The target is a bacterial transcriptional repressor, or possibly one domain of it, and the binder is an 88-residue miniprotein. All structures and effects described here come from computation, so they are likely but have not been verified by experiment.

Target sequence: MERDTAQRRAIKQAFSDAGRPLGPQEILAAAGKAIDGLGIATVYRTINGLIADDWLVEVQIPGDSSRYEVAGLKHHHHFACRSCERVFDVPGCAHHLDARLPSGFNVEAHDVMLYGTCDTCAAGGKGKPAKTAAKTPAKPAANVRRRSGRR

Starting binder: GITELIIVGDANNRIKIFGFDADGNPDPYYEEYDADTGTRTRVPIPAAVRARLSSRDRRARFREVYRVLRAEGAEESYMIRLRVRPRR

Predicted complex (target, then binder):
Amino acid sequence: MERDTAQRRAIKQAFSDAGRPLGPQEILAAAGKAIDGLGIATVYRTINGLIADDWLVEVQIPGDSSRYEVAGLKHHHHFACRSCERVFDVPGCAHHLDARLPSGFNVEAHDVMLYGTCDTCAAGGKGKPAKTAAKTPAKPAANVRRRSGRR
Amino acid sequence: GITELIIVGDANNRIKIFGFDADGNPDPYYEEYDADTGTRTRVPIPAAVRARLSSRDRRARFREVYRVLRAEGAEESYMIRLRVRPRR
Repeated sequence: MERDTAQRRAIKQAFSDAGRPLGPQEILAAAGKAIDGLGIATVYRTINGLIADDWLVEVQIPGDSSRYEVAGLKHHHHFACRSCERVFDVPGCAHHLDARLPSGFNVEAHDVMLYGTCDTCAAGGKGKPAKTAAKTPAKPAANVRRRSGRR
Repeated sequence: GITELIIVGDANNRIKIFGFDADGNPDPYYEEYDADTGTRTRVPIPAAVRARLSSRDRRARFREVYRVLRAEGAEESYMIRLRVRPRR
């Protein structure tokens, strides 16, 4: 019980500190600094529990495994770097989509995933910056500002 | 009617728009829009592909659209999932 509580707190702190969606391996690396012997199976179990408690939300990334971030953030979108595979939050809405939609629809909710190269990787990084998450704003894409499709 | 659209843009400025009804059945056609020329085309979706796309699970639909287009050689620049309501 106390070990499980300490592990849960370390994982929650790692998500809170990250400022972006993280995958299980990234959480293992970050939280493992605070807790010896933390294993990937425990990270998955803890993530699943935190989702069930509505503390985390899943960020689905077509073509890759999911990431996770704290629930309750303001409306935002996501950017996945093809080079380093980090995922970043992109604030704002996707209002540029209106010209591309078929006519006859009102948009009630939306969810946007951008793919590209983050600033660190574009500046000549090898695509594997040390375990540090890059806090690089997503590069502009043809985005339309909308409320998140996840609510 | 259609309650969800999945929009995929690729590196060549081609945009594909898939529609799904409330039961998760795909529209028999997707719309392809060439952003460089403004050309719009309705493209029939083969029955086997429609079966793969058909799902009441929104996550599965999003993933399967990606997989279908990837198998055809597409490299996506963005994917967008819209919950929609027909305008009246």

The binder's fifth strand pairs with a target strand, forming backbone hydrogen bonds from target Tyr115 to Asn106. The binder's second helix lies over the target loop around Pro62, while its first two strands approach target Arg100 and Pro102. Each mutant is made from the baseline, the best design so far, and compared with it.

## Glu75Gly/Ser77Asp

Binder Glu75, in a loop, grazes target Arg82, and binder Ser77 pairs its backbone with target Tyr115. What is the likely effect of Glu75Gly/Ser77Asp?

Likely a loss in binding. Asp77 keeps the backbone bond, while Gly75 has no lasting contact. Glycine may loosen the loop, and aspartate is a poor strand former, so either could be responsible.

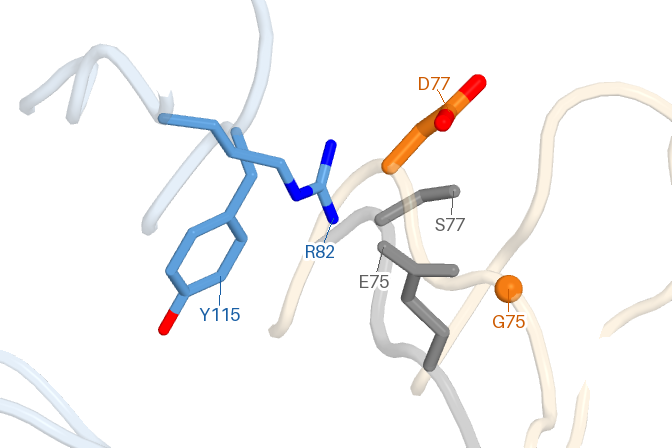
Glu75Gly/Ser77Asp near target Arg82 and Tyr115, with old side chains gray, new ones orange and target residues blue. Here and below, any dashes link polar atoms that lie close in one sampled model; the text goes by what most predictions agree on, which may be fewer bonds.

## Val84Thr

Binder Val84, on the pairing strand, rests against target Phe105 and Val107. Does Val84Thr push affinity up or down?

Down, and sharply, in the prediction. Thr84 still touches Phe105 but loses Val107. Threonine has nearly the shape of valine, so the probable cost is placing a hydroxyl against a nonpolar patch.

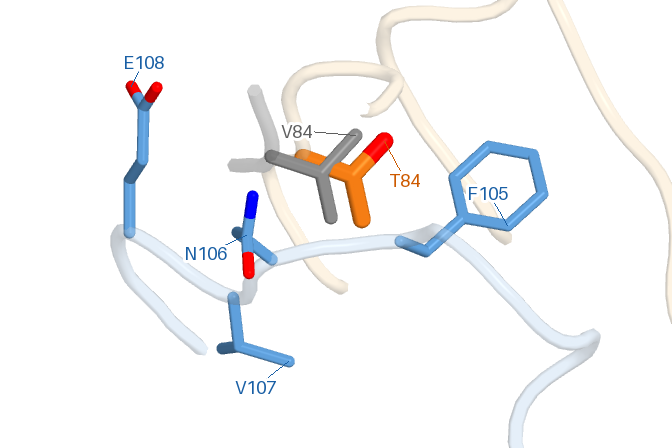
Val84Thr beside target Phe105, Asn106, Val107 and Glu108.

## Tyr66Ile/Glu75Met

Binder Tyr66, on the second helix, covers target Pro62 and Gly63, and Glu75 skims target Arg82. Is Tyr66Ile/Glu75Met expected to enhance or reduce affinity?

It is expected to reduce it. Met75 leans on Arg82, but Ile66 reaches only Pro62, and binder Arg59 and Arg81 lose hydrogen bonds to target Gln60. Removing the ring may unsettle the helix's fit, though the two mutations cannot be separated here.

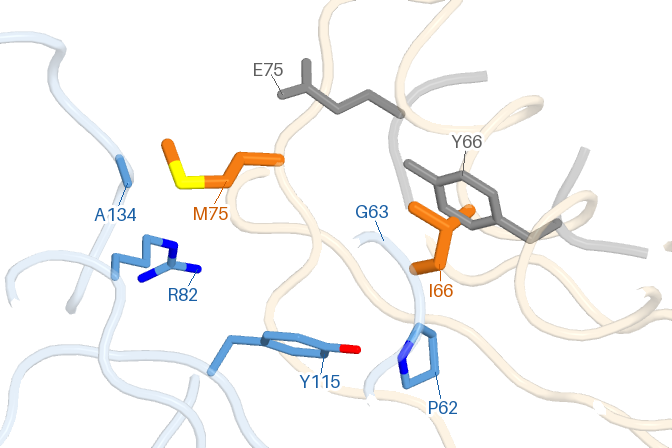
Tyr66Ile/Glu75Met near target Pro62, Gly63, Arg82 and Tyr115.

## Tyr66Gln

The ring of binder Tyr66 lies across target Pro62 and Gly63. Does Tyr66Gln do anything to binding?

Yes, it is predicted to weaken it. Gln66 only brushes those residues and target Tyr115, and binder Arg59 and Phe62 lose contacts with target Gln60. This single mutation suggests that a flexible polar side chain cannot replace a broad ring against this loop.

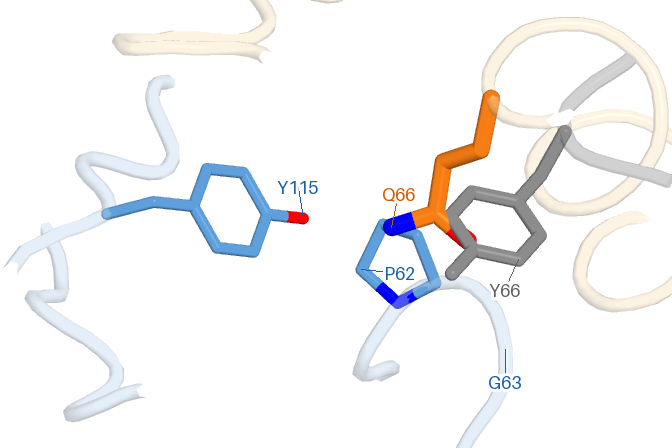
Tyr66Gln facing target Pro62, Gly63 and Tyr115.

## Phe62Tyr

One helical turn away, binder Phe62 touches target Gln60 and Pro62. If the baseline acquires Phe62Tyr, which way would binding move?

Probably nowhere, as the prediction stays about flat. Tyr62 keeps Pro62 and gives up Gln60, which suggests that this side chain's contact with Gln60 is dispensable. The baseline retains phenylalanine.

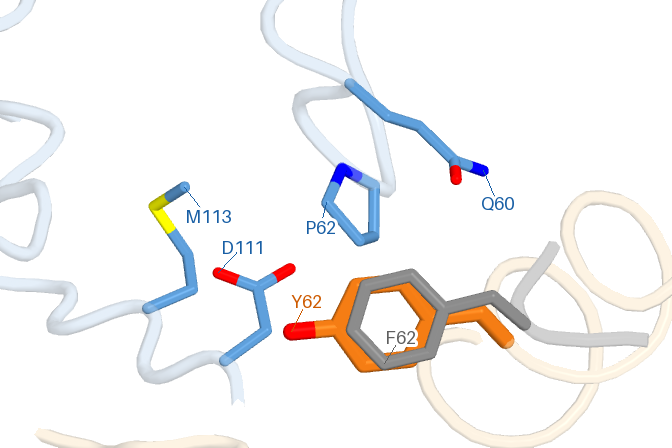
Phe62Tyr near target Gln60, Pro62, Asp111 and Met113.

## Glu31Met/Arg40Phe

Binder Glu31, on the third strand, sits at the fringe of target Pro102. Binder Arg40, on the fourth, lightly touches target Ala99 and Arg100. Is there any binding penalty from Glu31Met/Arg40Phe?

Yes, a penalty is predicted. Met31 finds no stable partner, and Phe40 only grazes target Arg100 and Leu101. Two charged residues have plausibly been traded for greasy ones with little to bury against.

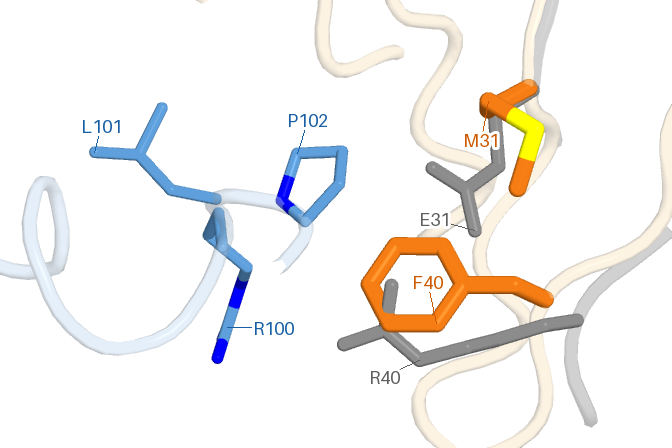
Glu31Met/Arg40Phe near target Arg100, Leu101 and Pro102, with the old binder laid onto the new pose.

## Ser77Phe

Binder Ser77 meets target Tyr115 through its backbone. What is the likely effect of Ser77Phe?

Likely no real change in binding. Phe77 keeps the backbone bond and adds side-chain contact with Tyr115, but binder Arg59 and Phe62 lose contacts with target Gln60. The gain and losses may cancel, and serine stays.

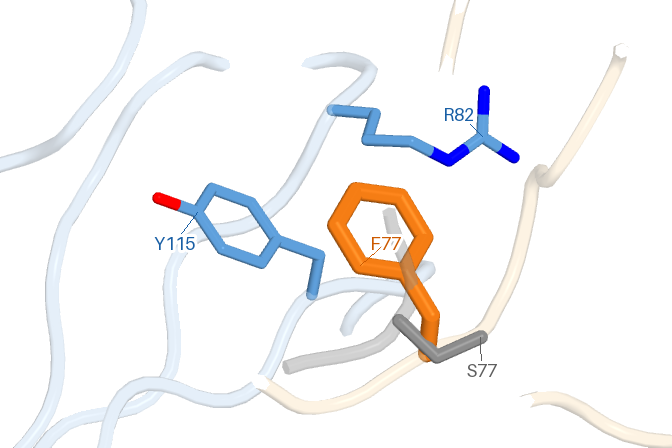
Ser77Phe near target Arg82 and Tyr115.

## Arg40Phe/Glu75Gly

Binder Arg40 is in slight contact with target Ala99 and Arg100, as is binder Glu75 with target Arg82. Would Arg40Phe/Glu75Gly raise or lower affinity?

It is predicted to lower it greatly. Phe40 settles against Arg100 and Gly75 stays marginally near Arg82, while binder Arg59 and Arg81 lose hydrogen bonds to target Gln60. Both mutations appeared in earlier unfavorable pairs, but neither is isolated, and the local contacts do not explain so large a drop.

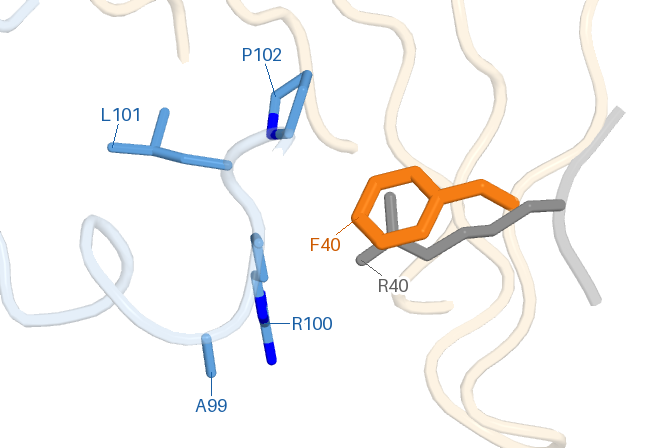
Arg40Phe near target Ala99, Arg100, Leu101 and Pro102.

## Tyr66Ile/Leu82Met

Binder Tyr66 covers target Pro62 and Gly63, while binder Leu82, on the pairing strand, nestles among target Leu101, Val107 and His110. Should Tyr66Ile/Leu82Met enhance affinity or reduce it?

A large reduction is expected. Ile66 again misses Gly63, and Met82 loses His110. The drop exceeds that of Tyr66Ile/Glu75Met, hinting that branched leucine fits this hollow better than methionine, although neither mutation is tested alone.

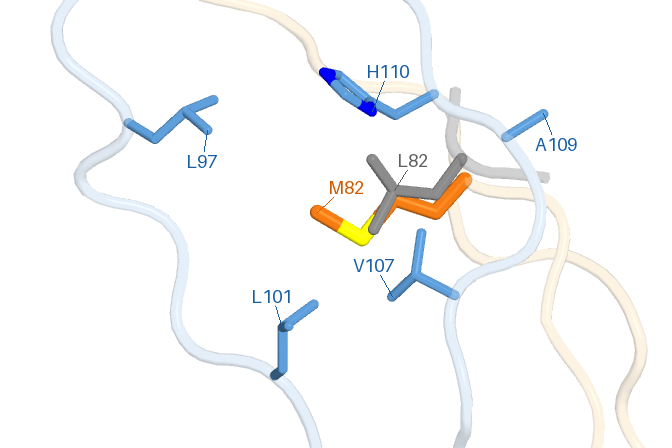
Leu82Met among target Leu97, Leu101, Val107, Ala109 and His110.

## Glu76Pro

Binder Glu76, in the loop just before the pairing strand, makes a backbone hydrogen bond to target Arg82. Does Glu76Pro affect binding at all?

Yes, it is predicted to strengthen it. Pro76 keeps that bond. Elsewhere, binder Arg83 gains a salt bridge to target Glu108, and binder Leu82 loses target Leu101. Proline restricts the backbone and may hold the loop ready for pairing.

This mutant becomes the baseline. In its model, binder Glu75 forms a salt bridge with target Arg82, and binder Tyr66 also reaches target Tyr115.

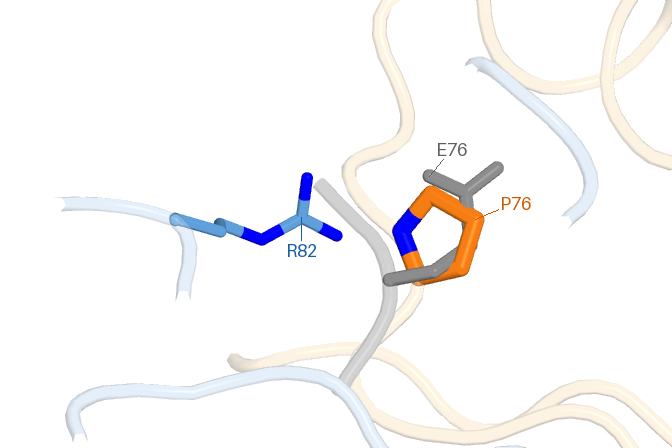
Glu76Pro beside target Arg82.

## Tyr66Asp/Met79Val

Binder Tyr66 spans target Pro62, Gly63 and Tyr115. Binder Met79 touches the same proline and pairs its backbone with target Met113. With Tyr66Asp/Met79Val, which way would binding move?

Most likely far downward. Asp66 has no lasting contact, and Val79 keeps its backbone bond but trades Pro62 for Tyr115. The salt bridges of binder Glu75 and Arg83 also disappear. Shortening both side chains probably strips much of the nonpolar cover from Pro62.

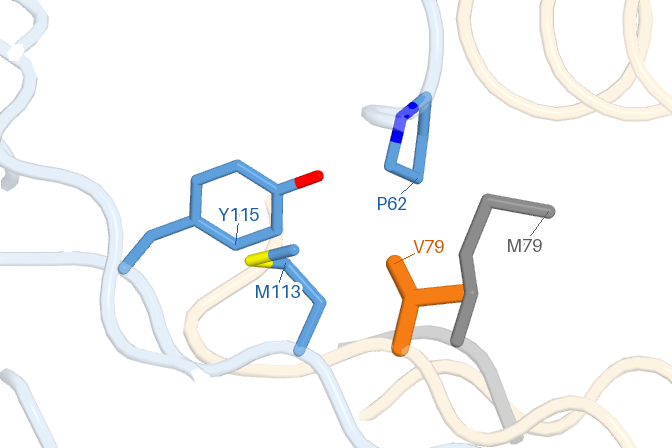
Met79Val near target Pro62, Met113 and Tyr115.

## Ile15Glu/Tyr78Met

In this baseline, binder Ile15 on the second strand only brushes target Arg100, and binder Tyr78 on the pairing strand lies against target Leu114. Does Ile15Glu/Tyr78Met carry a binding penalty?

No, a bonus is predicted. Glu15 lies along Arg100 and forms a salt bridge with it, while Met78 keeps Leu114. Binder Ile7 and Ile17 also close on Arg100, and binder Arg40 hydrogen-bonds to the backbone of target Ala99.

Pairing the arginine's charge while flanking its nonpolar stem is an appealing explanation, but Met78 may contribute too. Both mutations join Pro76 in the baseline.

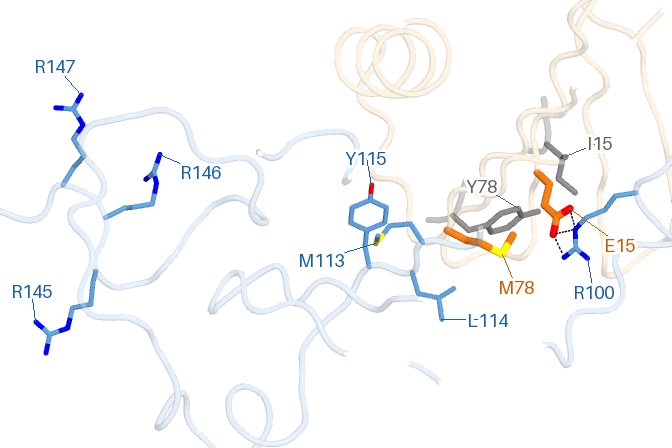
Ile15Glu/Tyr78Met near target Arg100, Met113, Leu114 and Tyr115.

## Glu75Arg

Binder Glu75 rests against target Arg82 and forms a salt bridge with it. What is the likely effect of Glu75Arg?

Likely no real change in binding, even though Arg75 puts a positive charge near Arg82. The loop may be exposed enough for water to screen both attraction and repulsion. Glutamate stays.

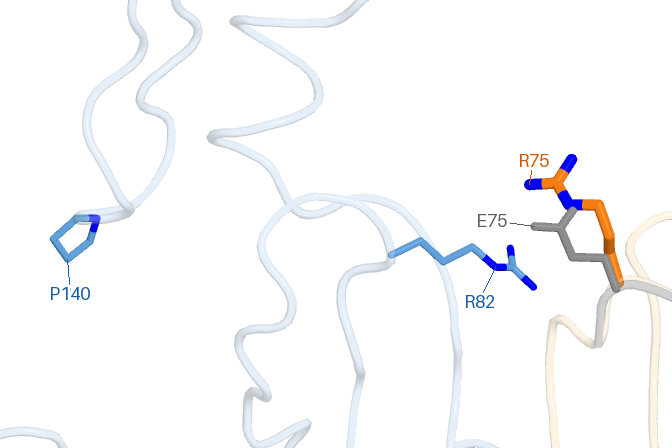
Glu75Arg near target Arg82 and Pro140.

## Phe62Leu/Tyr66Met

Binder Phe62 touches target Gln60 and Pro62. Binder Tyr66 covers target Pro62, Gly63 and Tyr115, and now hydrogen-bonds to target Arg82. Does Phe62Leu/Tyr66Met send affinity up or down?

Steeply down, by prediction. Both new side chains reach only Pro62. Binder Arg59 lets go of Gln60, and binder Glu75 loses its salt bridge. Given the result for Tyr66Gln, the missing tyrosine is the likelier cause, though losing both rings may add to the cost.

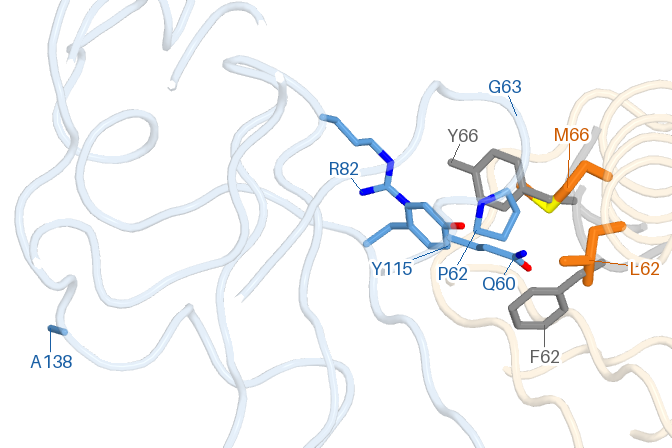
Phe62Leu/Tyr66Met near target Gln60, Pro62, Gly63, Arg82 and Tyr115.

## Ile7Asp/Ile17Trp

Binder Ile7 and Ile17, on the first and second strands, both press against target Arg100. Is Ile7Asp/Ile17Trp expected to enhance or reduce affinity?

It is expected to reduce it severely. The mutant cannot be placed reliably on the target, so its contacts are unknown. A charge and a bulky ring in place of two isoleucines could disrupt the fit around Arg100, or the binder's own sheet.

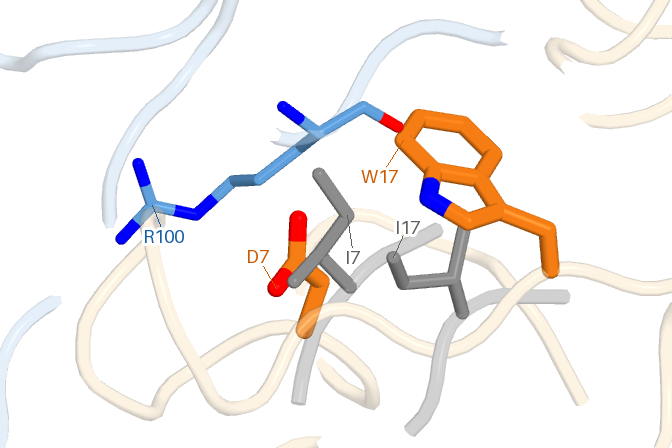
Ile7Asp/Ile17Trp near target Arg100, with the mutant laid onto the baseline's pose.

## Pro76Arg

Binder Pro76 hydrogen-bonds to target Arg82 through its backbone. Does Pro76Arg make any difference to binding?

Yes, the modelled binding weakens. Arg76 keeps the bond and reaches target Tyr115, but binder Tyr66 loses its own contact with that residue. Glutamate, arginine and proline all make the backbone bond, so proline's advantage plausibly lies in its rigidity.

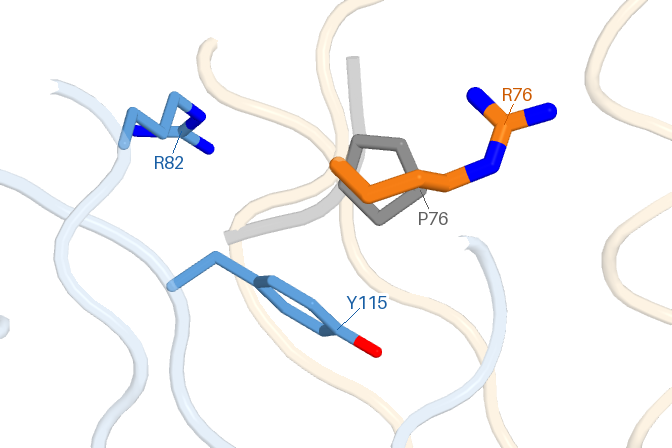
Pro76Arg near target Arg82 and Tyr115.

## Glu15Met/Arg40Glu

Binder Glu15 forms a salt bridge with target Arg100, and binder Arg40 bonds to the backbone of target Ala99. If the baseline takes on Glu15Met/Arg40Glu, where would binding go?

Downward, most likely. The pose shifts, leaving Met15 against Val144 in the target's tail and Glu40 without a regular partner. Binder Ile7 and Ile17 leave Arg100, though binder Leu82 and Val84 gain nonpolar contacts. The two original polar interactions may help anchor this side of the binder, but their separate roles are unresolved.

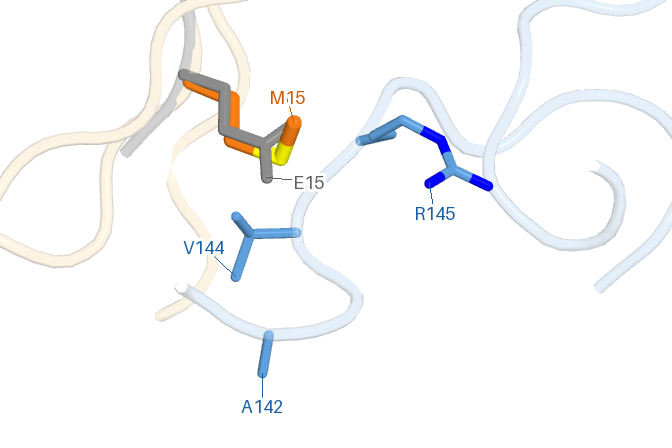
Glu15Met near target Ala142, Val144 and Arg145, with the old binder laid onto the new pose.

## Phe62Val

Binder Phe62 lies against target Gln60 and Pro62. Is there any binding penalty from Phe62Val?

None is predicted, and no bonus either. Val62 still touches Pro62, though it loses Gln60 and binder Met79 loses target Tyr115. With Tyr66 in place, a ring at position 62 appears optional. The baseline is unchanged.

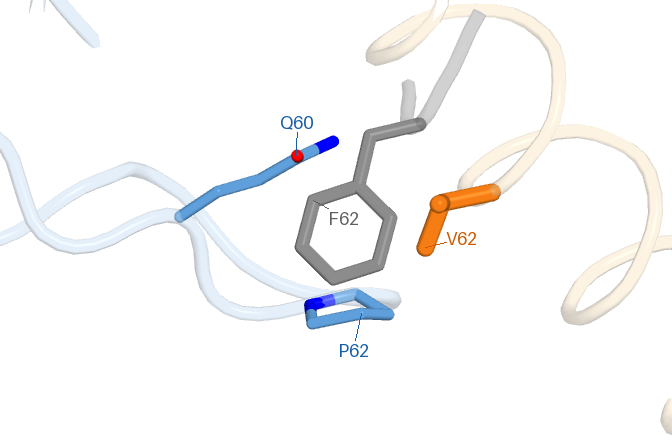
Phe62Val beside target Gln60 and Pro62.

## Ile2Met/Glu75Asp

Binder Ile2, near the start of the chain, touches target Phe105, and binder Glu75 pairs with target Arg82. What is the likely effect of Ile2Met/Glu75Asp?

Likely little or no change in binding. Met2 keeps Phe105 and adds target Pro102, while the shorter Asp75 retains the salt bridge. Both mutations preserve the original chemistry, which may explain the result, and neither is carried forward.

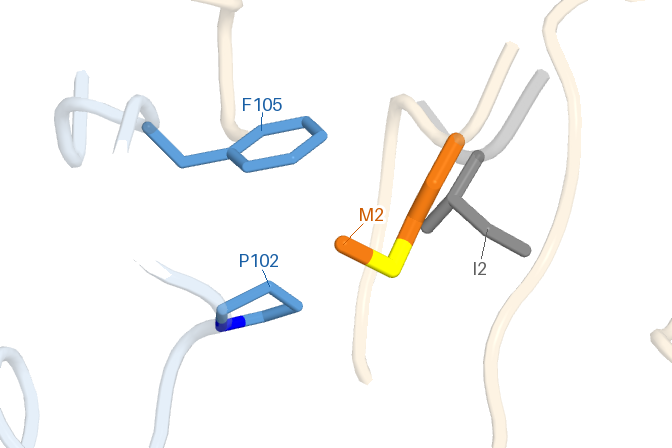
Ile2Met near target Pro102 and Phe105.

## What this target wants

The best design overall carries Ile15Glu/Glu76Pro/Tyr78Met. It is predicted to bind better than the starting design, and its interface is modelled with confidence.

Final binder: GITELIIVGDANNREKIFGFDADGNPDPYYEEYDADTGTRTRVPIPAAVRARLSSRDRRARFREVYRVLRAEGAEPSMMIRLRVRPRR

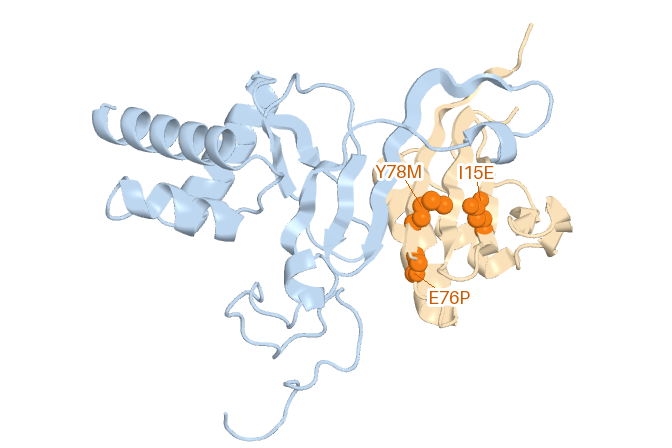
The final complex, with the target pale blue, the binder pale orange and side chains that differ from the start as orange spheres.

The predictions favor a binder strand, from Ser77 to Arg85, that pairs with the target's strand and presents nonpolar side chains to it. Binder Met78 meets target Leu114, binder Met79 meets target Pro62 and Tyr115, and binder Ile80 and Leu82 gather around target Leu97. Binder Val84, beside target Phe105, is the clearest case for staying nonpolar. Binder Arg81 and Arg85 complement target Asp111 and Glu108, although neither was mutated. Just before the strand, proline is favored at binder position 76.

On the helix, the predictions favor tyrosine at binder position 66, covering target Pro62 and Gly63. Around target Arg100, they favor binder Glu15 with Ile7 and Ile17, and Arg40 bonded to the nearby target backbone, though this evidence comes entirely from paired mutations. Binder positions 62, 75 and 77 each accept some quite different side chains with little predicted change.

The predictions argue against a polar group at binder position 84, a smaller or nonaromatic residue at 66, and the combination of charge and bulk at 7 and 17. Glycine at 75 and replacements for Arg40 also call for caution, since each appears only in pairs predicted to weaken binding.